Researcher: An arginine held by two binder aspartates marks this site on the Yarrowia DASH complex subunit DUO1.

The target is: MSVRDSLLGLKESMETPLAQDPREREDQLQKELRQLQELNLVIENTREAVRAATLHVETVQANVNSSHLLADKWNTIMAQTSHTYSLLNDSTWHGRMAEQEQHEQRMRELELQHQREEEDRLQREAQMAEQAQIQAKQEEEKRERQERMKRRLYRGGSVRGGGIRRGGVRRG

The starting minibinder, our first incumbent, is: MSSFSSFFSSDDSDDDDDDISDRIKEQLKQALKLAEDLRDDIKIFLKVVSSSGNSNSPWSKITVVYFKELLDLLDELIKKMKKI

Modelled complex:
């Protein structure tokens, strides 16, 4: 059952006139209560699915971005290698000016590569810090759950008894 | 819409009607909150899908159309629930 179908069903119920007979009115109210309870469950489940889908799309996009960064690094390396190969193949060595120009071009390429590597390193450091923070948070949640479980073993059977209260208010 | 207006028919002589009416009010308040939250979750999802590298795939296009229609239905439902 889709949430769209549930919402359309609720919309139709809201447009239906209430019966005049008290028995038919109570039956309609009970049906409406069940429809609302089902709708709320469907909405809660849909929220979880949408959030999970959002995280999955974000994960896929992050992996694509990482692949683009690696491809940029590879392209830079290939460009530097091609430049170096061109230097070596220029066997004529047309004097010191040609060497100086090639050296200056090479230095500019290395500087650009260092800038890109520094940016990539900073991104990696941010990702590692985020992962470490997430892992530390997960371990804290694990420890809190374990402590709550220990406390529930000593208290949970006696303190939070839903059996003390019968649920719902009954007056009749 | 008149089905939900019966929430005002409470007197102290019929406990079963009072229970049902109170539970409907509670569920309706929860439905409004959940619908507003779902609307926000879907808006975030659509932003992420639109900025992703897969936004032009047939699957992504169908998904966007479906969730935009759901947003329109949610907006109508939220508007009606607030009038109650």
């Amino acid at each position: 059952m889709s949430v769209r179908d549930s919402l359309l069903g609720l919309k139709e119920s809201m447009e239906t006139p209430l019966a005049q007979d008290p028995r038919e009115r109570e039956d309609q109210l009970q049906k409406e209560l069940r429809q609302l309870q089902e709708l709320n469950l469907v909405i809660e489940n849909t929220r979880e699915a949408v959030r999970a889908a959002t995280l999955h799309v974000e994960t896929v996009q992050a992996n694509v971005n990482s692949s683009h960064l690696l491809a940029d690094k590879w392209n830079t390396i290939m460009a530097q290698t091609s430049h170096t190969y061109s230097l070596l193949n220029d066997s004529t060595w047309h004097g010191r000016m040609a060497e100086q120009e090639q050296h200056e071009q090479r230095m500019r390429e290395l500087e650009l590569q260092h800038q890109r590597e520094e940016e990539d390193r900073l991104q990696r450091e941010a990702q590692m810090a985020e992962q470490a923070q997430i892992q530390a948070k997960q371990e804290e949640e694990k420890r809190e759950r374990q402590e709550r479980m220990k406390r529930r073993l000593y208290r949970g059977g006696s303190v939070r008894g839903g059996g003390i209260r019968r649920g719902g208010v009954r007056r009749g | 819409m008149s089905s939900f207006s019966s929430f005002f028919s409470s007197d102290d002589s019929d406990d079963d009607d009072d229970d049902i009416s109170d539970r409907i009010k509670e569920q309706l308040k929860q439905a409004l909150k959940l619908a507003e939250d779902l609307r926000d979750d879907i808006k975030i999802f659509l932003k992420v899908v639109s900025s992703s590298g897969n936004s032009n795939s047939p699957w992504s296009k169908i998904t966007v159309v479906y969730f935009k229609e759901l947003l329109d239905l949610l907006d109508e439902l939220i508007k009606k629930m607030k009038k109650i």

Modeller: That arginine is target R47, paired with binder D37 and D41. All structures and binding effects here are predicted, not measured. Mutations are always in the binder, and the residues they touch are the target's.

Researcher: Take S3E+I44N+V48L+Y66T. S3 hydrogen-bonds to E32, I44 grazes T54, V48 rests on T54, V57 and E58, and Y66 has no stable partner. Stronger binder, weaker binder, or no change?

Modeller: A weaker binder, by prediction. L48 keeps the same neighbours and T66 reaches M78, but E3 and N44 hold nothing, and binder G53 loses its backbone hydrogen bond to Q61. The lost hydrogen bonds may be responsible.

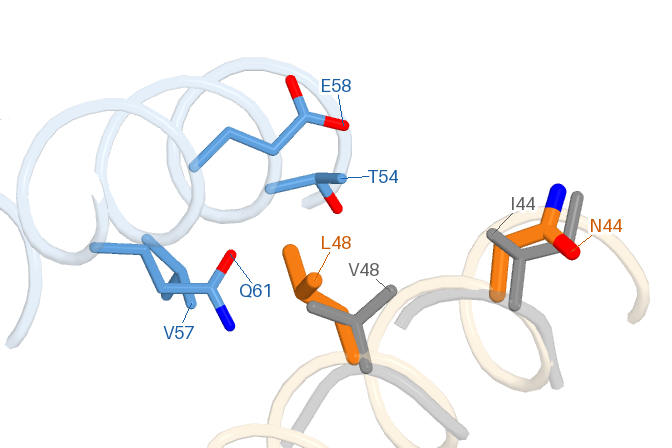
V48L and I44N near target T54, V57, E58 and Q61, with old side chains gray, new ones orange and target residues blue. The close-ups each come from a single predicted structure, whose polar contacts are dashed; the discussion ignores those that don't recur across predictions.

Researcher: In M1S+S2N+Q30K+I42L, M1 and S2 originally brush the target around T16, Q30 grazes N40 and E44, and I42 covers V50. Beneficial, detrimental, or neutral?

Modeller: Beneficial in the model, so this becomes the incumbent. K30 lies against N40 and forms a salt bridge with E44, L42 keeps V50, and S1 and N2 are free. The new charge pair plausibly helps, though it is not isolated.

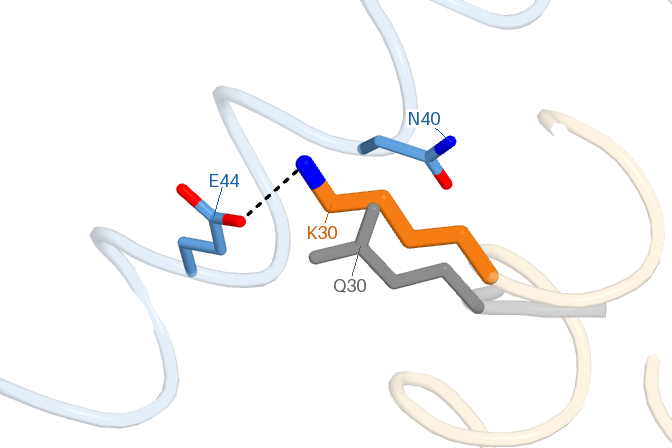
Q30K beside target N40 and E44.

Researcher: For A35V+L73T+L77R+K82V, A35 skims I43, both leucines touch L7, and K82 has no partner. Does this raise, lower, or preserve binding?

Modeller: It roughly preserves predicted binding, and the incumbent stays. V35 still skims I43, and T73 and R77 both reach L7. That retained packing may cushion the cost of placing R77 near the like-charged K11 and losing binder K30's salt bridge.

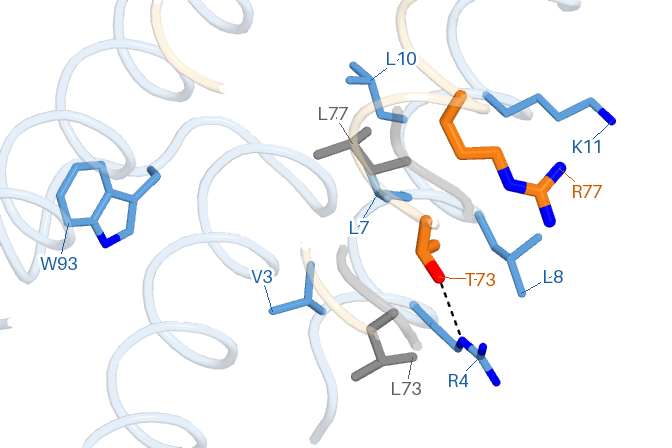
L77R and L73T among target R4, L7, L10 and K11.

Researcher: What would you expect from R23E+Q27Y? R23 leans on L33, while Q27 touches L33, L36 and Q37 and hydrogen-bonds to N40.

Modeller: Expect much weaker binding. The packing and a backbone hydrogen bond survive, but Y27 lacks glutamine's other hydrogen bond to N40, and binder K30 parts from E44. An amide probably suits N40 better than a bulky ring, though the charge reversal at 23 could also matter.

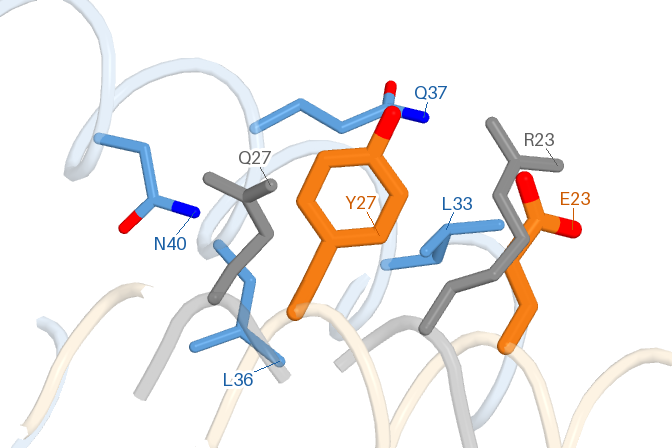
Q27Y and R23E facing target L33, L36, Q37 and N40.

Researcher: L28 sits against L36, and I44 only grazes T54. Would L28F+I44R disrupt binding?

Modeller: No, it enhances predicted binding, and both mutations carry forward. F28 stays on L36, and R44 hardly reaches T54. As the pose shifts, binder N2 meets M14 and hydrogen-bonds to its backbone, while binder S3 meets L18. The larger ring may help seat the binder's N-terminus.

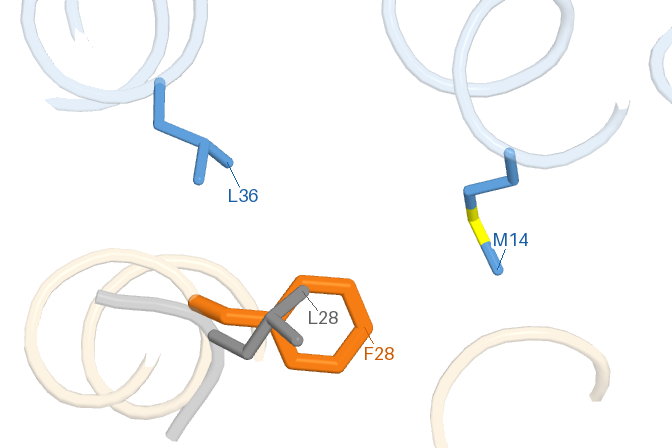
L28F near target M14 and L36.

Researcher: Consider F28S+V48H+L73M+E76Q. F28 contacts L36, V48 the T54 patch, and L73 touches R4, L7 and L8, while E76 pairs with K11. Stronger, weaker, or unchanged?

Modeller: Much weaker, as modelled. H48 adds a hydrogen bond to E58, but S28 and M73 move to M97 and Y85, Q76 loses the salt bridge, and the new N-terminal contacts vanish. One polar gain apparently cannot repay those losses.

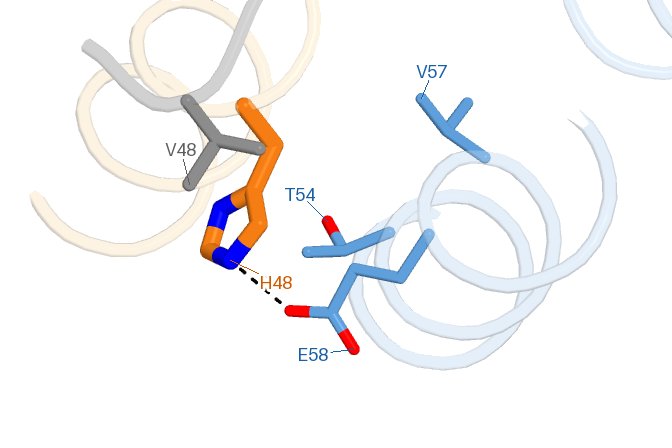
V48H against target T54, V57 and E58.

Researcher: Which label fits D37Y+V48T+W59L+L73M: beneficial, detrimental, or neutral? D37 pairs with R47, W59 has no steady partner, and V48 and L73 sit as before.

Modeller: Strongly detrimental in the prediction, with a different pose. Y37 touches R47 without a salt bridge, T48 keeps its patch, L59 finds A71, and M73 goes to Y85. Removing an acid from beside the arginine is one plausible cause.

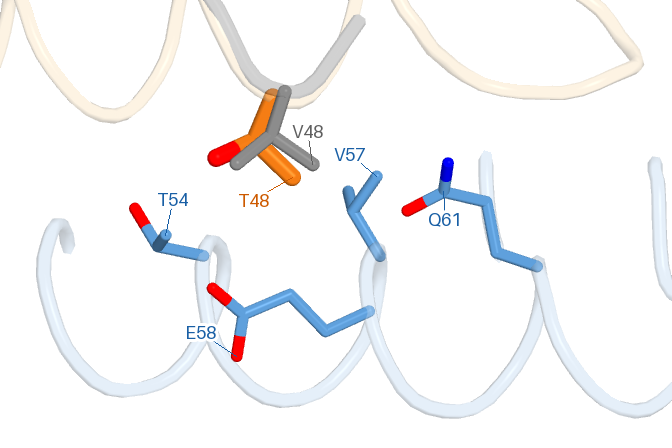
V48T near target T54, V57, E58 and Q61.

Researcher: Before I20V+F28E+A31G+F45S, I20 touches L29 and Q30, F28 touches L36, A31 has a backbone hydrogen bond to N40, and F45 covers A53 and T54. Is binding raised, lowered, or preserved?

Modeller: Computed binding is sharply lowered. V20 adds L33 and S45 hydrogen-bonds to T54, but S45 gives up A53, G31 loses its bond, and E28 sits near the acidic E32. Repulsion and thinner packing probably contribute, and glycine may loosen the helix.

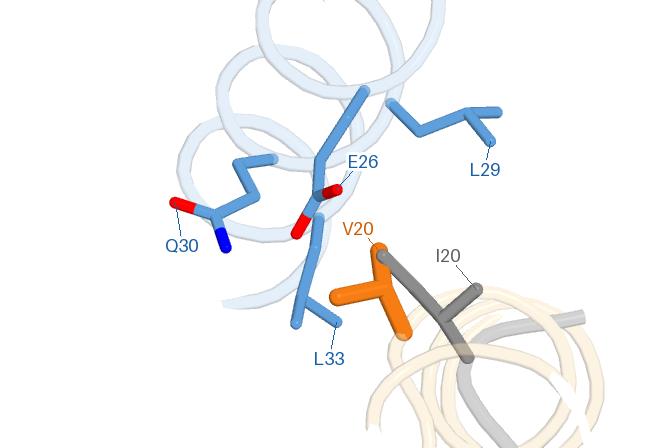
I20V beside target E26, L29, Q30 and L33.

Researcher: N2 bonds to the backbone of M14, and V49 rests on V57. What should I expect from N2Y+V49Y?

Modeller: Expect weaker binding. Y49 keeps V57, but Y2 only skims the stretch from M14 to L18, and binder S3, L77 and M81 lose contacts. A small polar side chain may fit that backbone better than a ring.

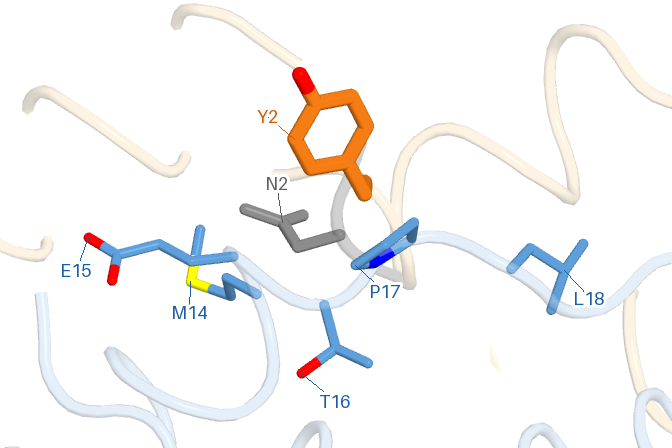
N2Y along target M14 through L18.

Researcher: L42 and F67 both press on V50. Would L42Y+F67Q disrupt binding?

Modeller: Yes, predicted binding is badly disrupted. Y42 stays on V50, Q67 lets go, and binder N2 and S3 leave M14 and L18. Polar groups are probably poor company for this valine, which offers them no side-chain hydrogen bond.

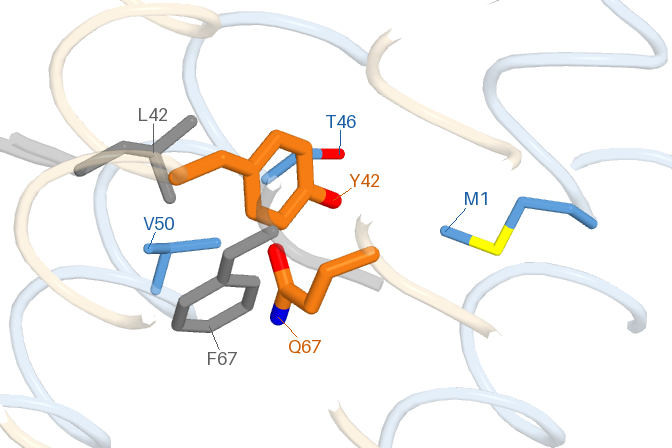
L42Y and F67Q around target T46 and V50.

Researcher: Sort F4M+L42F+S52P+L73S as stronger, weaker, or unchanged. F4 nestles among L10, S13, M14 and L36, L42 covers V50, S52 brushes V57 and Q61, and L73 holds the L7 patch.

Modeller: Weaker, the model says. M4 and P52 have no lasting contacts, S73 moves to Y85, and F42 keeps V50 while adding T81. Losing the ring that spans target L10 and L36 seems costly, though its share is unknown.

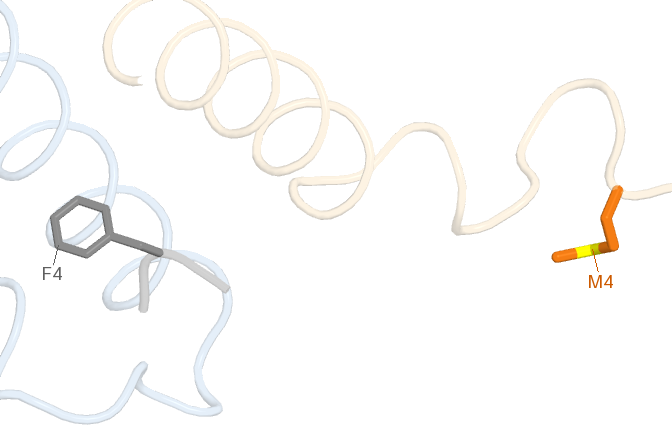
F4M, with no target residue close enough to draw.

Researcher: Is L73V+K80L beneficial, detrimental, or neutral? L73 touches R4, L7 and L8, while K80 pairs with E15 but lies near the positive K11.

Modeller: Highly detrimental, by prediction. V73 disengages, L80 merely grazes K11, and binder F4 loses much of its packing. The lost salt bridge and packing seem to outweigh any relief from repulsion.

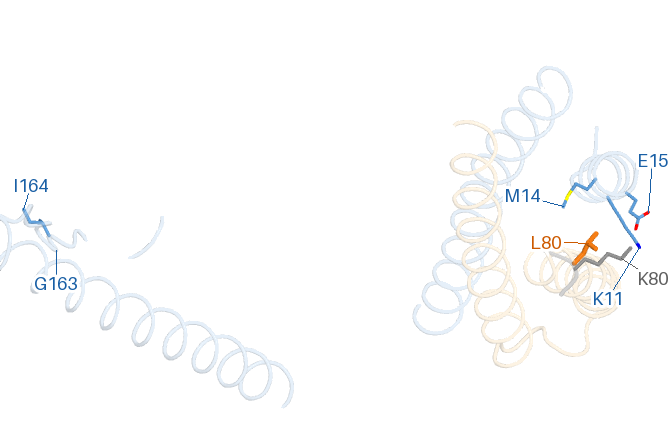
K80L near target K11, M14 and E15.

Researcher: L34 lies against N40, I43 and E44, and D37 pairs with R47. Does L34M+D37E raise, lower, or preserve binding?

Modeller: It greatly lowers modelled binding. Both residues keep their partners, so their own contacts don't explain it. Elsewhere, binder D41 gains a salt bridge to R51, while K30 loses E44, F4 loses S13 and V49 loses V57. Longer side chains may disturb the fit.

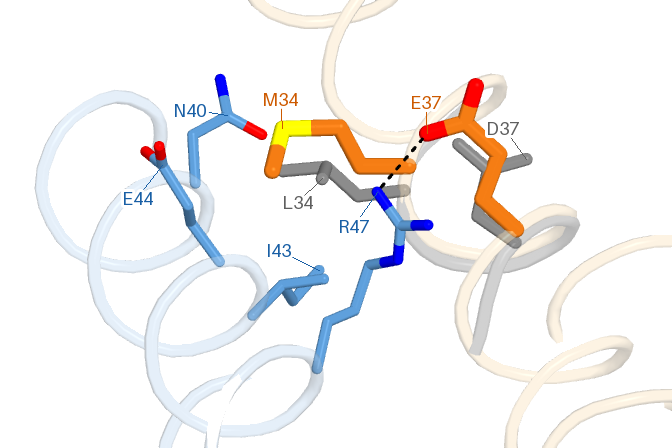
L34M and D37E facing target N40, I43, E44 and R47.

Researcher: I20 rests on L29 and Q30. What would you expect from I20F?

Modeller: Expect stronger binding, making this design the incumbent. The pose shifts, and F20 lies on Q30 and L33. This mutation comes alone and earns the credit, perhaps because its broad ring covers the hydrophobic L33 well.

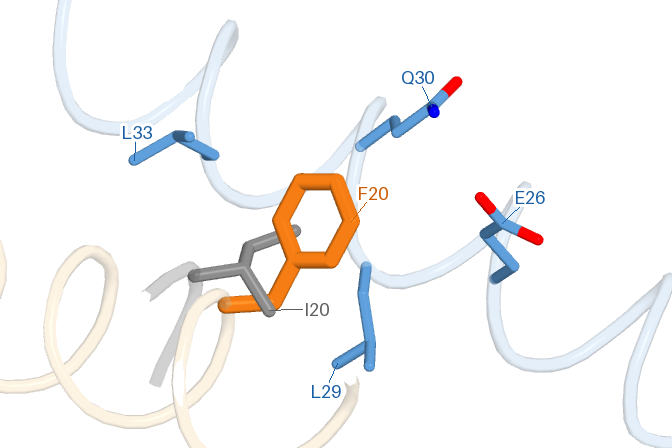
I20F among target E26, L29, Q30 and L33.

Researcher: Would F20Y+L42A+F67W+L73I disrupt binding? F20 covers Q30 and L33, L42 and F67 share V50, and L73 holds the L7 patch.

Modeller: Yes, severely, in the prediction. Y20 gains neighbours and a hydrogen bond to Q30, but A42 scarcely reaches V50, W67 moves to W74, I77 and M78, and I73 only brushes Y85. Loosening the hold on target V50 and L7 probably outweighs the gains.

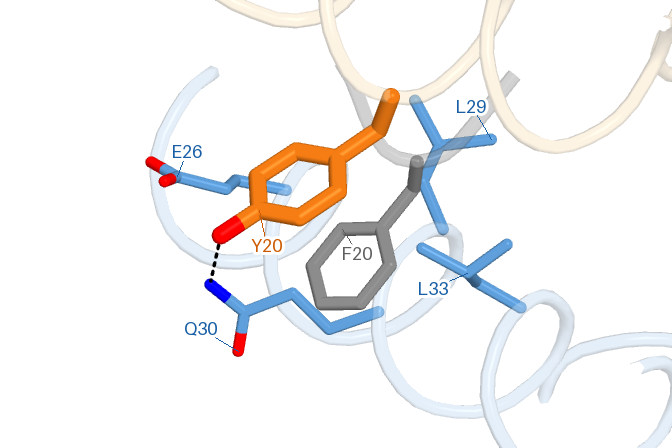
F20Y beside target E26, L29, Q30 and L33.

Researcher: Which design is best overall?

Modeller: The one carrying M1S+S2N+I20F+L28F+Q30K+I42L+I44R. It is predicted to bind far better than the start, and its interface is modelled with confidence.

Its sequence is: SNSFSSFFSSDDSDDDDDDFSDRIKEQFKKALKLAEDLRDDLKRFLKVVSSSGNSNSPWSKITVVYFKELLDLLDELIKKMKKI

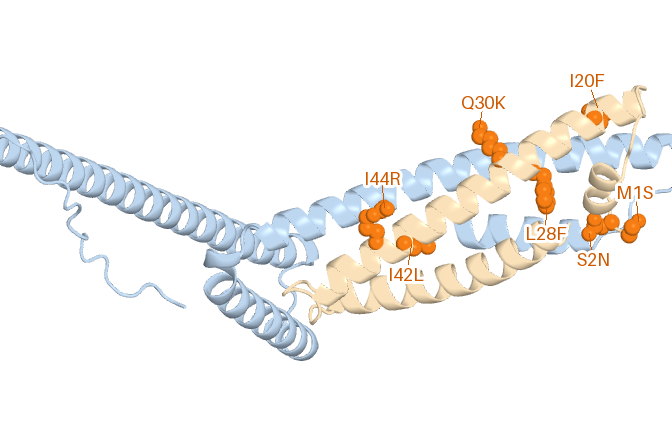
The final complex, with the target pale blue, the binder pale orange and side chains that differ from the start as orange spheres.

Researcher: So what does this target want from a binder?

Modeller: The predictions favor a long hydrophobic face with matched polar partners. On the binder's central helix, that means phenylalanine at 20 against L33, at 28 against M14 and L36, and at 45 over A53 and T54. Leucines at 34, 38 and 42 and valines at 48 and 49 complete that face. Binder Q27 supplies an amide for N40, K30 a positive charge for E44, and D37 and D41 short acids for R47. From the binder's other helices, F67 helps cover V50, while F4, L73, E76 and K80 engage the target's N-terminal helix.

The predictions disfavor designs that put an acid near target E32, drop the salt bridges to R47, K11 or E15, or bring polar or undersized side chains to V50. Even conservative swaps can cost heavily, as L34M+D37E suggests. Designs replacing binder L73 usually fare worse, except for one with a threonine that keeps touching L7. Only I20F is isolated, so the other preferences are inferred from contacts and grouped mutations.